The target was the VWA-like domain-containing protein of Geobacter sp. SVR: MREHRRFGHDTPGIRKRKRLNLLVGVDVSDSTNIVAVREAFAAELMQVARGRDAAITVLYANSRIQHIESFKGSAGVVQRYDGGGFTDLRPVFDYARTMHPLPAAVIYLTDGIGPAPEQMEFPTLWVLTVEGGKPVPWGLELRLDV

The starting antibody Fv, numbered sequentially along each chain, was: VH: EVQLQESGPSLVKPSQTLSLTCSVTGDSIIRGIWSWIRKFPGNKLEYMGYIRGKRRIYYHPSLKSRISITRDTSKNQYYLQLNSVTTEDTATYYCARFPPGYWGQGTSVTVSS VL: DIVLTQSPATLSVTPGDSVSLSCRASQSVGSMLHWYQQKSHESPRLLIKYATTSISGIPSRFSGSGSGTDFTLSINSVETEDFGMYFCQQFIDNSSTFGGGTKLEIK

Predicted structure:
């Protein structure tokens, strides 16, 4: 197995080789497990990644990380995941600290009900359900209209 | 200040449906985890289930075939229905919100002929 | 189902004593555990949330410790108002269960 990316398939001389590395949290504790919500979230991820070469790691979490998916280029559709249960928002951020390279940002779809870190070193966008609220004073907020 | 108050019958006959209301004041039920919990004679607590958001529901597996939890946001109330009750359903029933775990005063329900 | 085992079942103490109440989970619940006090004819009162986090309005003599499977509620210098039942509750994943309780009573 000796097929390498160095086999001349990269586009030489392009300064935009640095990939945007995003960590996406999806709260699967039931409040976000609606097709319209997931489709609206996927559309917002596409906007964040517009014009960029992005690597996206998606963590589906309730009180624990239940499933991990990875995407490159344009964001895939965030799938329905039958998780349910209670929420702990902290494991997603603990995972972020273990990533190599570290994520440029964390984007978290949630209703905001659960414990969250008191402080955070990663730029964070809280993507909130229509009935949700930001769990902490830090980070940016984007409210879905569905 | 958030307050929860259970209401409903104190006596229900076997095979009937137990229906309870939780009235909430001091905050909207639109956000939060709105639970039903019961305490049996002998101080054993059982988490029956919750409603979270519009229609997100959890039920304890032992009750799944006969429990229903619903809400009415215009009245700021949520409800418990427990079908086909037996004397083993005799308990004090509480409504509660998480986080941080606000509880109602509880309502005693006896299932008896 | 995750079983929470509380011990001892009954703890008899004199006011002024310091005590520890145990809650053990049959599998890890991380920090997703609450402690409650319930006195006769009252609803449960939240003492400690998420295993260790204090609650505004709860006396500082109450503290919680532990994570995973082993949890402790500590009461430093028990007062007469502290007698009653104590319960732990877990809420990991998509279930929630309570321990059987510890009765704290006057010696």
């Amino acid at each position: 197995m000796r097929e390498h990316r160095r086999f001349g398939h990269d586009t030489p001389g392009i300064r935009k080789r640095k990939r945007l590395n995003l960590l996406v949290g999806v709260d699967v504790s039931d409040s976000t497990n609606i097709v319209a919500v997931r489709e609206a979230f996927a559309a917002e991820l596409m906007q964040v990644a517009r014009g960029r070469d992005a690597a996206i790691t998606v963590l589906y979490a309730n009180s624990r990380i239940q499933h991990i998916e990875s995407f490159k280029g344009s964001a895939g559709v965030v799938q329905r995941y039958d998780g349910g249960g209670f929420t702990d928002l902290r494991p997603v951020f603990d995972y972020a600290r273990t990533m190599h390279p570290l994520p440029a940002a964390v984007i978290y779809l949630t209703d905001g009900i659960g414990p969250a870190p008191e402080q955070m070193e990663f730029p964070t966008l809280w993507v909130l359900t229509v009935e949700g609220g930001k769990p902490v004073p830090w980070g940016l907020e984007l409210r879905l209209d569905v | 200040e958030v307050q929860l108050q259970e209401s409903g019958p104190s006596l229900v006959k076997p095979s009937q449906t137990l229906s309870l209301t939780c009235s909430v004041t001091g905050d909207s039920i639109i956000r939060g985890i709105w639970s039903w919990i019961r305490k049996f004679p002998g101080n054993k607590l059982e988490y029956m289930g919750y409603i979270r958001g519009k229609r997100r529901i959890y039920y304890h597996p032992s009750l799944k075939s006969r429990i229903s939890i619903t809400r009415d946001t215009s009245k700021n109330q949520y409800y418990l229905q427990l079908n086909s009750v037996t004397t083993e359903d005799t308990a004090t029933y509480y409504c509660a919100r998480f986080p941080p775990g606000y509880w109602g005063q509880g309502t005693s329900v006896t299932v008896s002929s | 189902d995750i079983v929470l085992t509380q011990s001892p079942a009954t703890l008899s103490v004199t006011p002024g004593d310091s005590v520890s109440l145990s809650c053990r989970a049959s599998q890890s619940v991380g920090s997703m555990l609450h402690w409650y006090q319930q006195k006769s004819h009252e609803s449960p009162r939240l003492l400690i949330k998420y295993a260790t986090t204090s609650i505004s309005g709860i006396p500082s003599r109450f503290s919680g410790s532990g994570s995973g499977t082993d949890f402790t509620l500590s009461i430093n210098s028990v007062e007469t108002e502290d007698f009653g039942m104590y319960f732990c509750q877990q809420f990991i994943d998509n279930s929630s269960t309570f321990g059987g309780g510890t009765k704290l009573e006057i010696k």

All structures, and all judgments of whether binding rose, fell or held, were computed rather than measured.

The first step combined heavy-chain K54→R with light-chain G30→N. The lysine had only grazed target E131, and the glycine had no steady contact. Predicted binding was stronger, and the pair entered the working design. R54 formed a salt bridge with E131, perhaps helped by arginine's longer reach, while N30 brushed target S63 and R64. Either mutation could have contributed.

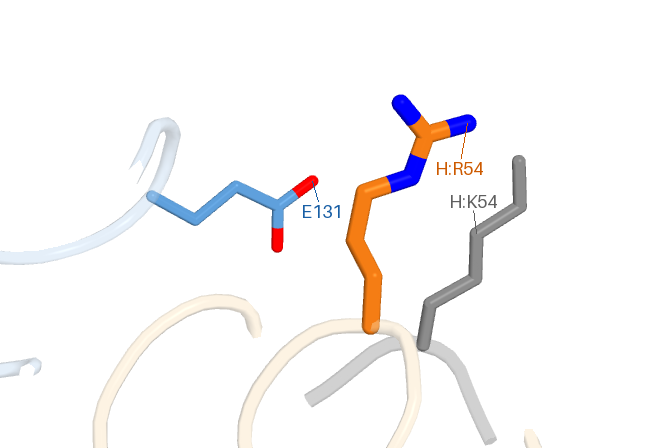
Heavy-chain K54→R beside target E131, with the old side chain gray, the new one orange and the target blue. Here and below, any dashes link polar atoms that lie close in one sampled model; only those that persist from model to model count as bonds in the text.

Heavy-chain R55→G/R56→S replaced two CDR-H2 arginines. R55 had no lasting partner, whereas R56 touched target S29 and D30 and formed a salt bridge with D82. The variant came out ahead in the prediction and was carried forward. S56 hydrogen-bonded to target D30, and G55 made no steady contact. The new bond or a more flexible, less charged loop may have helped.

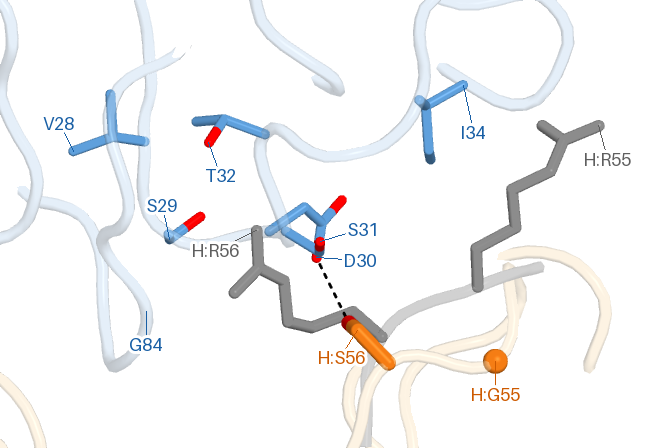
Heavy-chain R55→G/R56→S near target S29, D30 and S31.

Next came heavy-chain R31→K/F98→P. R31 had hydrogen-bonded to the backbone of target D111, G112 and G133, and F98 lightly touched I113. Predicted binding was weaker. K31 only packed against target E131, and P98 made no steady contact. Lysine kept the charge but apparently could not replace arginine's several hydrogen bonds, and proline may also have distorted CDR-H3.

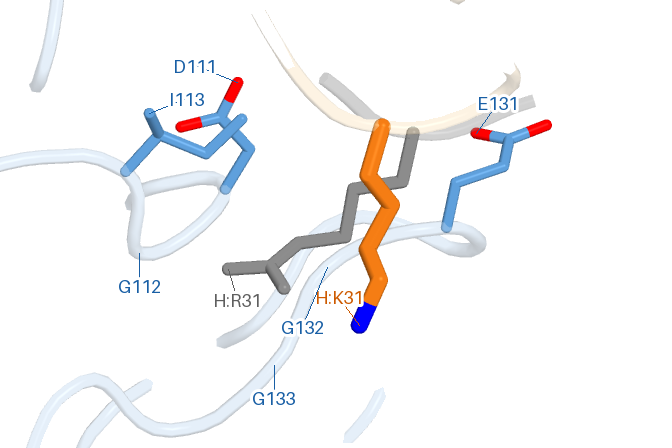
Heavy-chain R31→K near target D111, G112, E131 and G133.

Heavy-chain R31→Y changed the same backbone-binding arginine, alongside light-chain Y50→I at a tyrosine resting on target P115. This was predicted to be severely damaging. Y31 packed against target E131 without the backbone bonds, and I50 still met P115. Both the missing bonds and the loss of an aromatic face against proline were plausible costs.

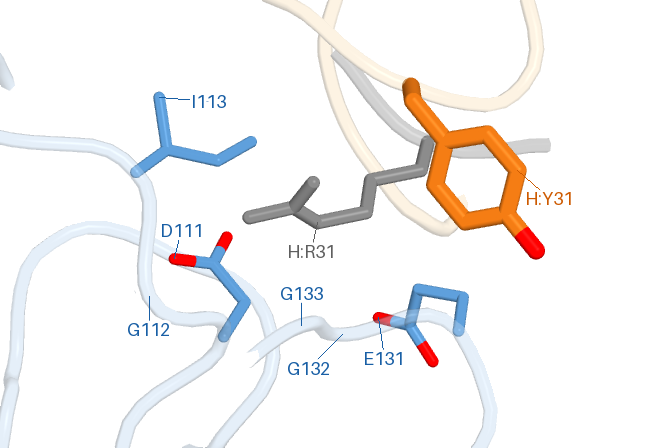
Heavy-chain R31→Y near target D111, G112, E131 and G133.

Light-chain S31→F/Y50→K altered a serine hydrogen-bonded to target R90 and the tyrosine on P115. The variant came out far behind in the prediction. It could not be placed reliably on the target, so explanations were tentative: phenylalanine could not keep the serine's bond, and lysine may have brought positive charge too near R90.

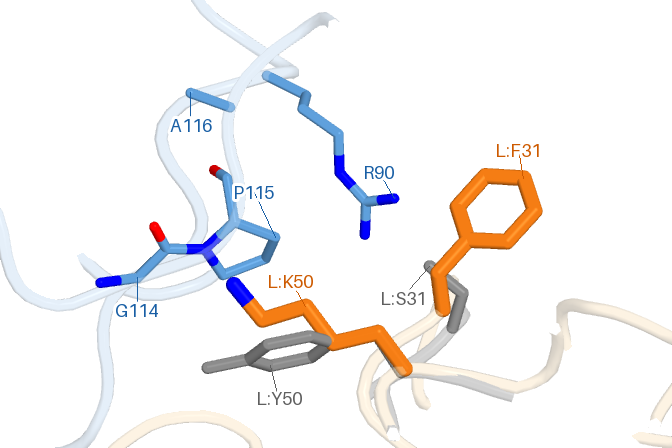
Light-chain S31→F/Y50→K laid onto the earlier design's pose, near target R90 and P115.

The next step paired heavy-chain R52→A with light-chain F91→T. R52 had salt bridges to target D30 and D111 and hydrogen bonds to S29 and G85, while F91 lay against target F86. The pair was predicted to be beneficial and joined the working design. A52 still touched D30, and T91 still touched F86. Heavy-chain Y50 gained a hydrogen bond to target D30, and heavy-chain S56 gained one to the backbone of target N33. Smaller side chains may have let their neighbours settle closer, outweighing the lost salt bridges.

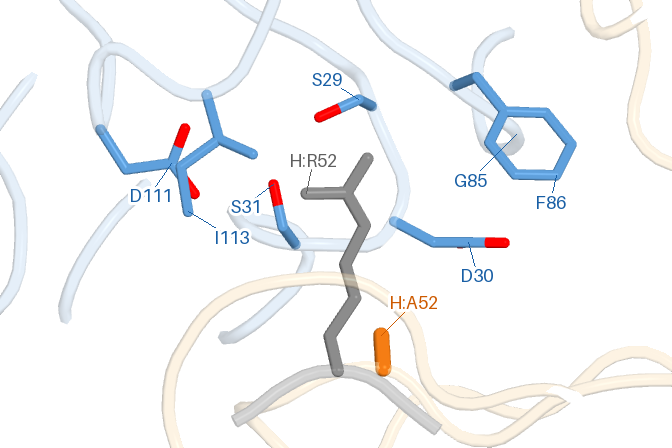
Heavy-chain R52→A near target S29, D30, G85 and D111.

Heavy-chain I33→P was tried with light-chain M32→I. The isoleucine had contacted target F86, and the methionine D88 and P115. Predicted binding was much weaker, and no dependable arrangement of the complex emerged. Proline might have strained the backbone, or branched isoleucine might have fitted poorly where flexible methionine lay.

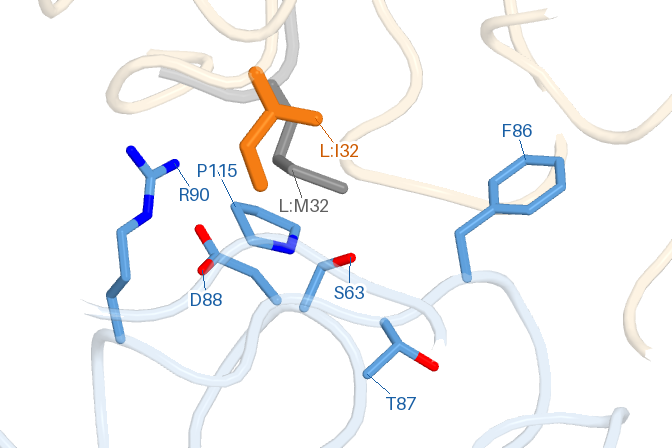
Light-chain M32→I near target D88 and P115.

Heavy-chain F98→Q and light-chain I92→V changed a ring now touching target F86 and a side chain lying against S63 and R64. The pair was predicted to be deleterious. Q98 still met F86, and V92 kept its backbone bond to S63 but packed only against R64. Reduced nonpolar contact at either site was a likely cause.

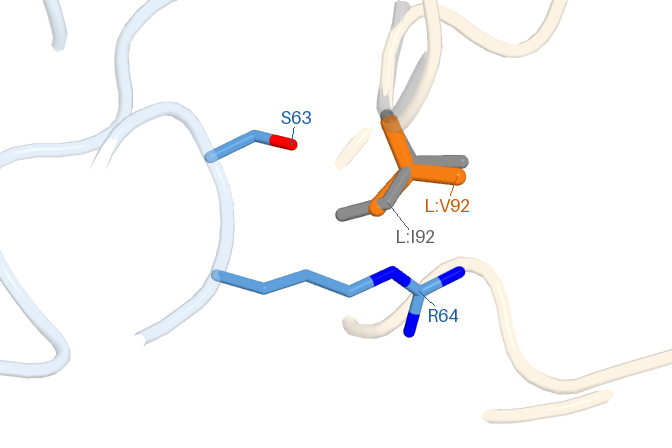
Light-chain I92→V beside target S63 and R64.

Heavy-chain A52→F, at the alanine touching target D30, accompanied light-chain I92→P, at the residue whose backbone bonded to target S63. This came out far behind in the prediction, with no trustworthy binding geometry. Phenylalanine may have crowded D30, and proline may have reshaped CDR-L3.

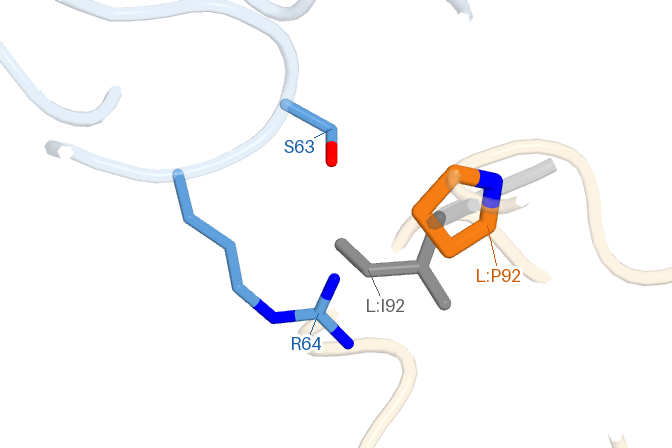
Light-chain I92→P beside target S63 and R64.

Heavy-chain G32→Y/P99→R involved two neighbours of target I113, which the glycine grazed and the proline packed against. The mutations were predicted to be strongly deleterious, and the binder's placement became uncertain. Possibly neither large side chain had room, and arginine's charge was a poor match for isoleucine.

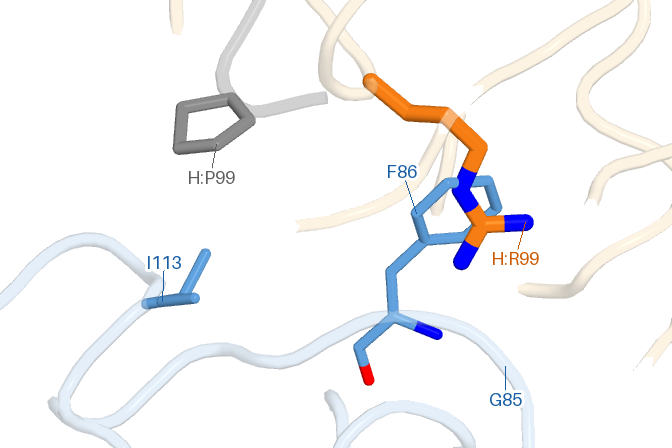
Heavy-chain P99→R laid onto the earlier design's pose, near target F86 and I113.

In heavy-chain R54→S with light-chain S31→A, the old residues had supplied a salt bridge to target E131 and a hydrogen bond to R90, respectively. The change was predicted to be neutral, and the working design stayed as it was. S54 bonded to the backbone of target D30 and touched target S31 and I34, while A31 barely reached R90. The new contacts may have offset the losses, and neither original bond appeared indispensable.

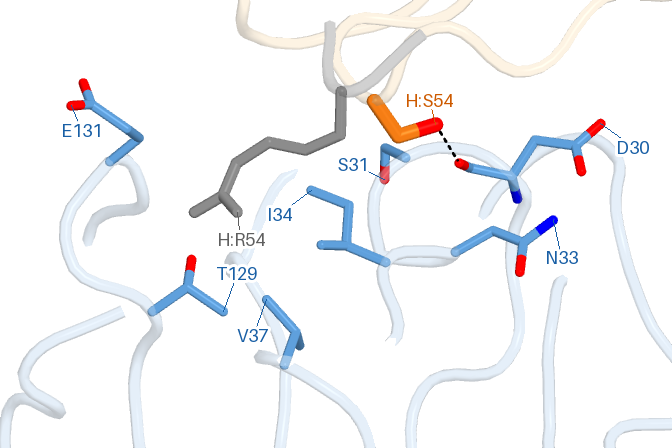
Heavy-chain R54→S near target D30, I34 and E131.

Heavy-chain F98→M was then combined with light-chain S28→W. F98 had rested on target F86, and the backbone of S28 had bonded to target R64. Predicted binding was weaker. Both replacements only skimmed those partners, and heavy-chain P99 shifted from target I113 to F86. Light-chain D93 gained a salt bridge to R64, but the new contacts apparently did not repay the disturbed packing.

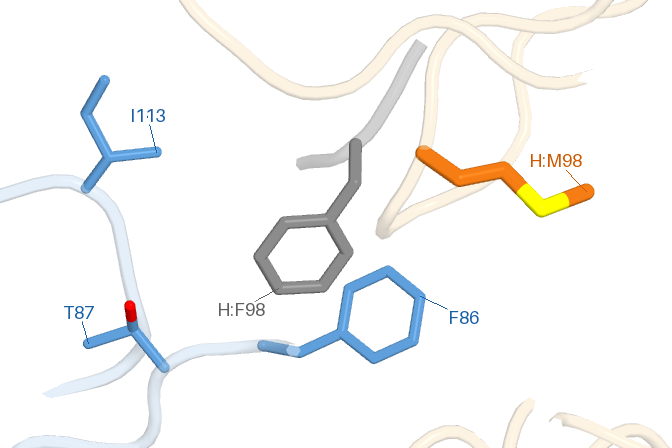
Heavy-chain F98→M near target F86 and I113.

Heavy-chain I33→T/S56→R changed an isoleucine against target F86 and a serine that touched D30 and bonded to the N33 backbone. The pair was predicted to be tolerated, without an advantage, and was not kept. T33 and R56 preserved those contacts, which probably explained the tie. It also suggested that arginine at heavy-chain position 56 was not inherently harmful.

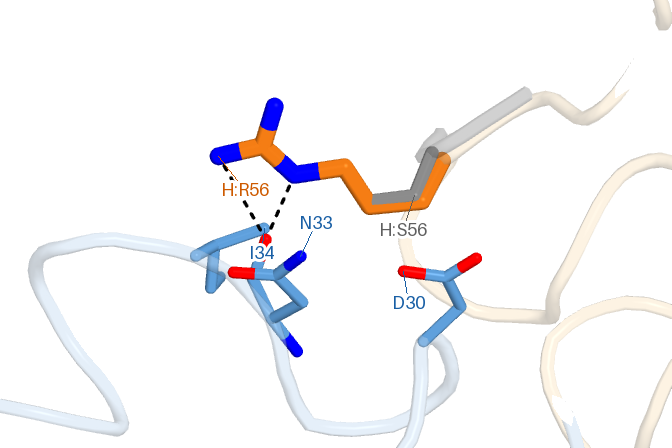
Heavy-chain S56→R near target D30, N33 and I34.

Light-chain S31→Y/I92→L revisited the serine bonded to target R90 and the isoleucine on S63 and R64. Predicted binding was far weaker. L92 retained the contacts, whereas Y31 scarcely touched R90. Since alanine had also lost the R90 bond in a neutral variant, tyrosine's bulk or leucine's different shape seemed a likelier cause than the missing bond.

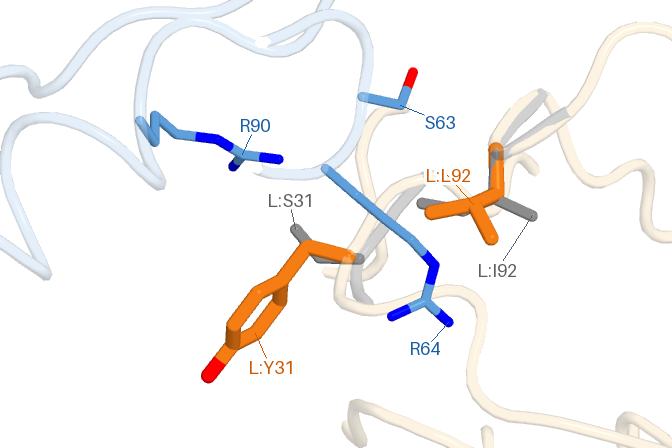
Light-chain S31→Y/I92→L near target S63, R64 and R90.

Heavy-chain I33→V came with light-chain N94→D. I33 had packed against target F86, and N94 had brushed G85 and F86. The variant came out behind in the prediction. V33 kept its contact and D94 gained a bond to the G85 backbone, while heavy-chain S56 lost its bond to target N33. These contacts did not clearly explain the result.

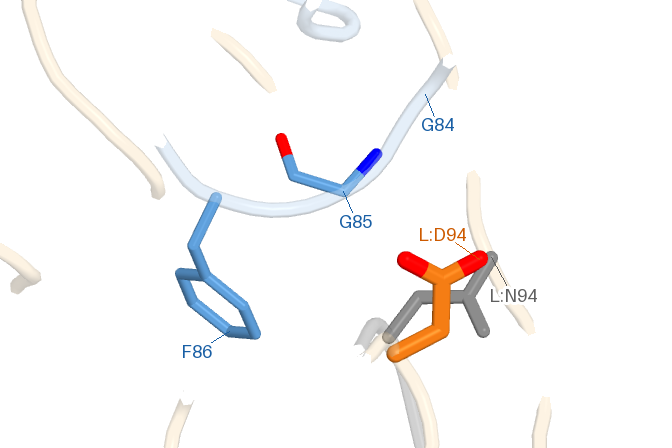
Light-chain N94→D near target G84, G85 and F86.

Heavy-chain F98→V and light-chain Y50→E replaced the rings lying against target F86 and P115, respectively. This was predicted to be damaging. E50 still touched P115, but V98 hardly reached F86, and light-chain S96 lost contact with it too. Losing aromatic surface at either site probably loosened the fit.

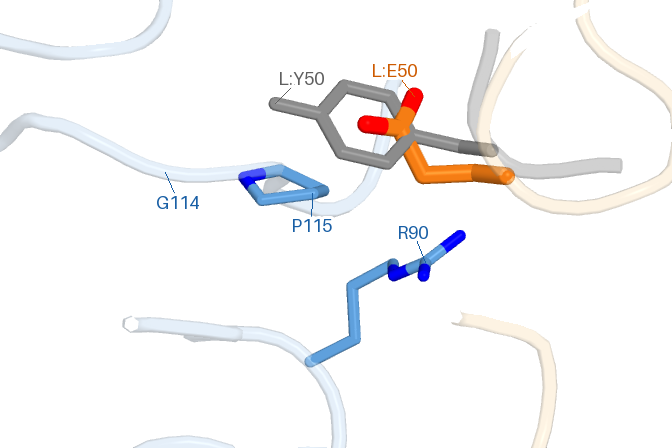
Light-chain Y50→E near target R90, G114 and P115.

The best design overall carried heavy-chain R52→A/K54→R/R55→G/R56→S and light-chain G30→N/F91→T. Its predicted binding was far stronger than that of the starting antibody, and its interface was modelled with confidence.

Its sequence was: VH: EVQLQESGPSLVKPSQTLSLTCSVTGDSIIRGIWSWIRKFPGNKLEYMGYIAGRGSIYYHPSLKSRISITRDTSKNQYYLQLNSVTTEDTATYYCARFPPGYWGQGTSVTVSS VL: DIVLTQSPATLSVTPGDSVSLSCRASQSVNSMLHWYQQKSHESPRLLIKYATTSISGIPSRFSGSGSGTDFTLSINSVETEDFGMYFCQQTIDNSSTFGGGTKLEIK

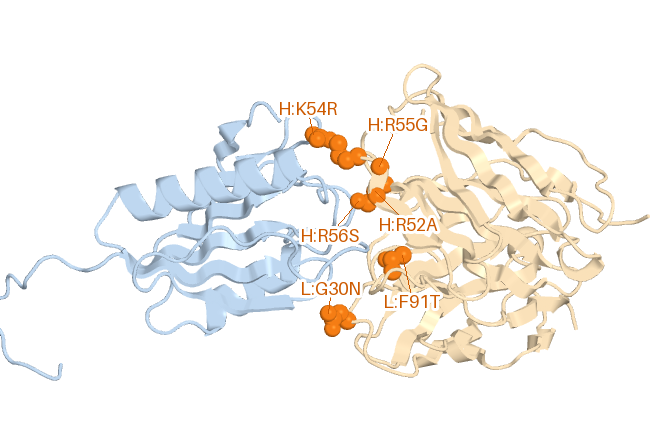
The final complex, with the target pale blue, the binder pale orange and side chains that differ from the start as orange spheres.

The predictions favored a binder that surrounded target F86 with uncharged side chains: heavy-chain I33, Y50 and F98, and light-chain T91 and S96. They also favored compact heavy-chain P99 against target I113, aromatic light-chain Y50 and flexible M32 against target P115, and branched light-chain I92 against target S63 and R64. Near target D30, the preferred CDR-H2 had small residues at heavy-chain positions 52 and 55, with heavy-chain Y50 supplying a hydrogen bond. Heavy-chain positions 54 and 56 each accepted serine or arginine, whereas heavy-chain position 31, beside target E131, fared best as arginine.

The changes to avoid, by these predictions, were replacing heavy-chain F98 or light-chain Y50 or I92, putting new prolines at contact positions, and placing large rings at light-chain positions 28 and 31 or heavy-chain positions 32 and 52. Because mutations always came in pairs, each single-position preference remained an inference. Across the steps, close fit seemed a better guide to predicted binding than added salt bridges.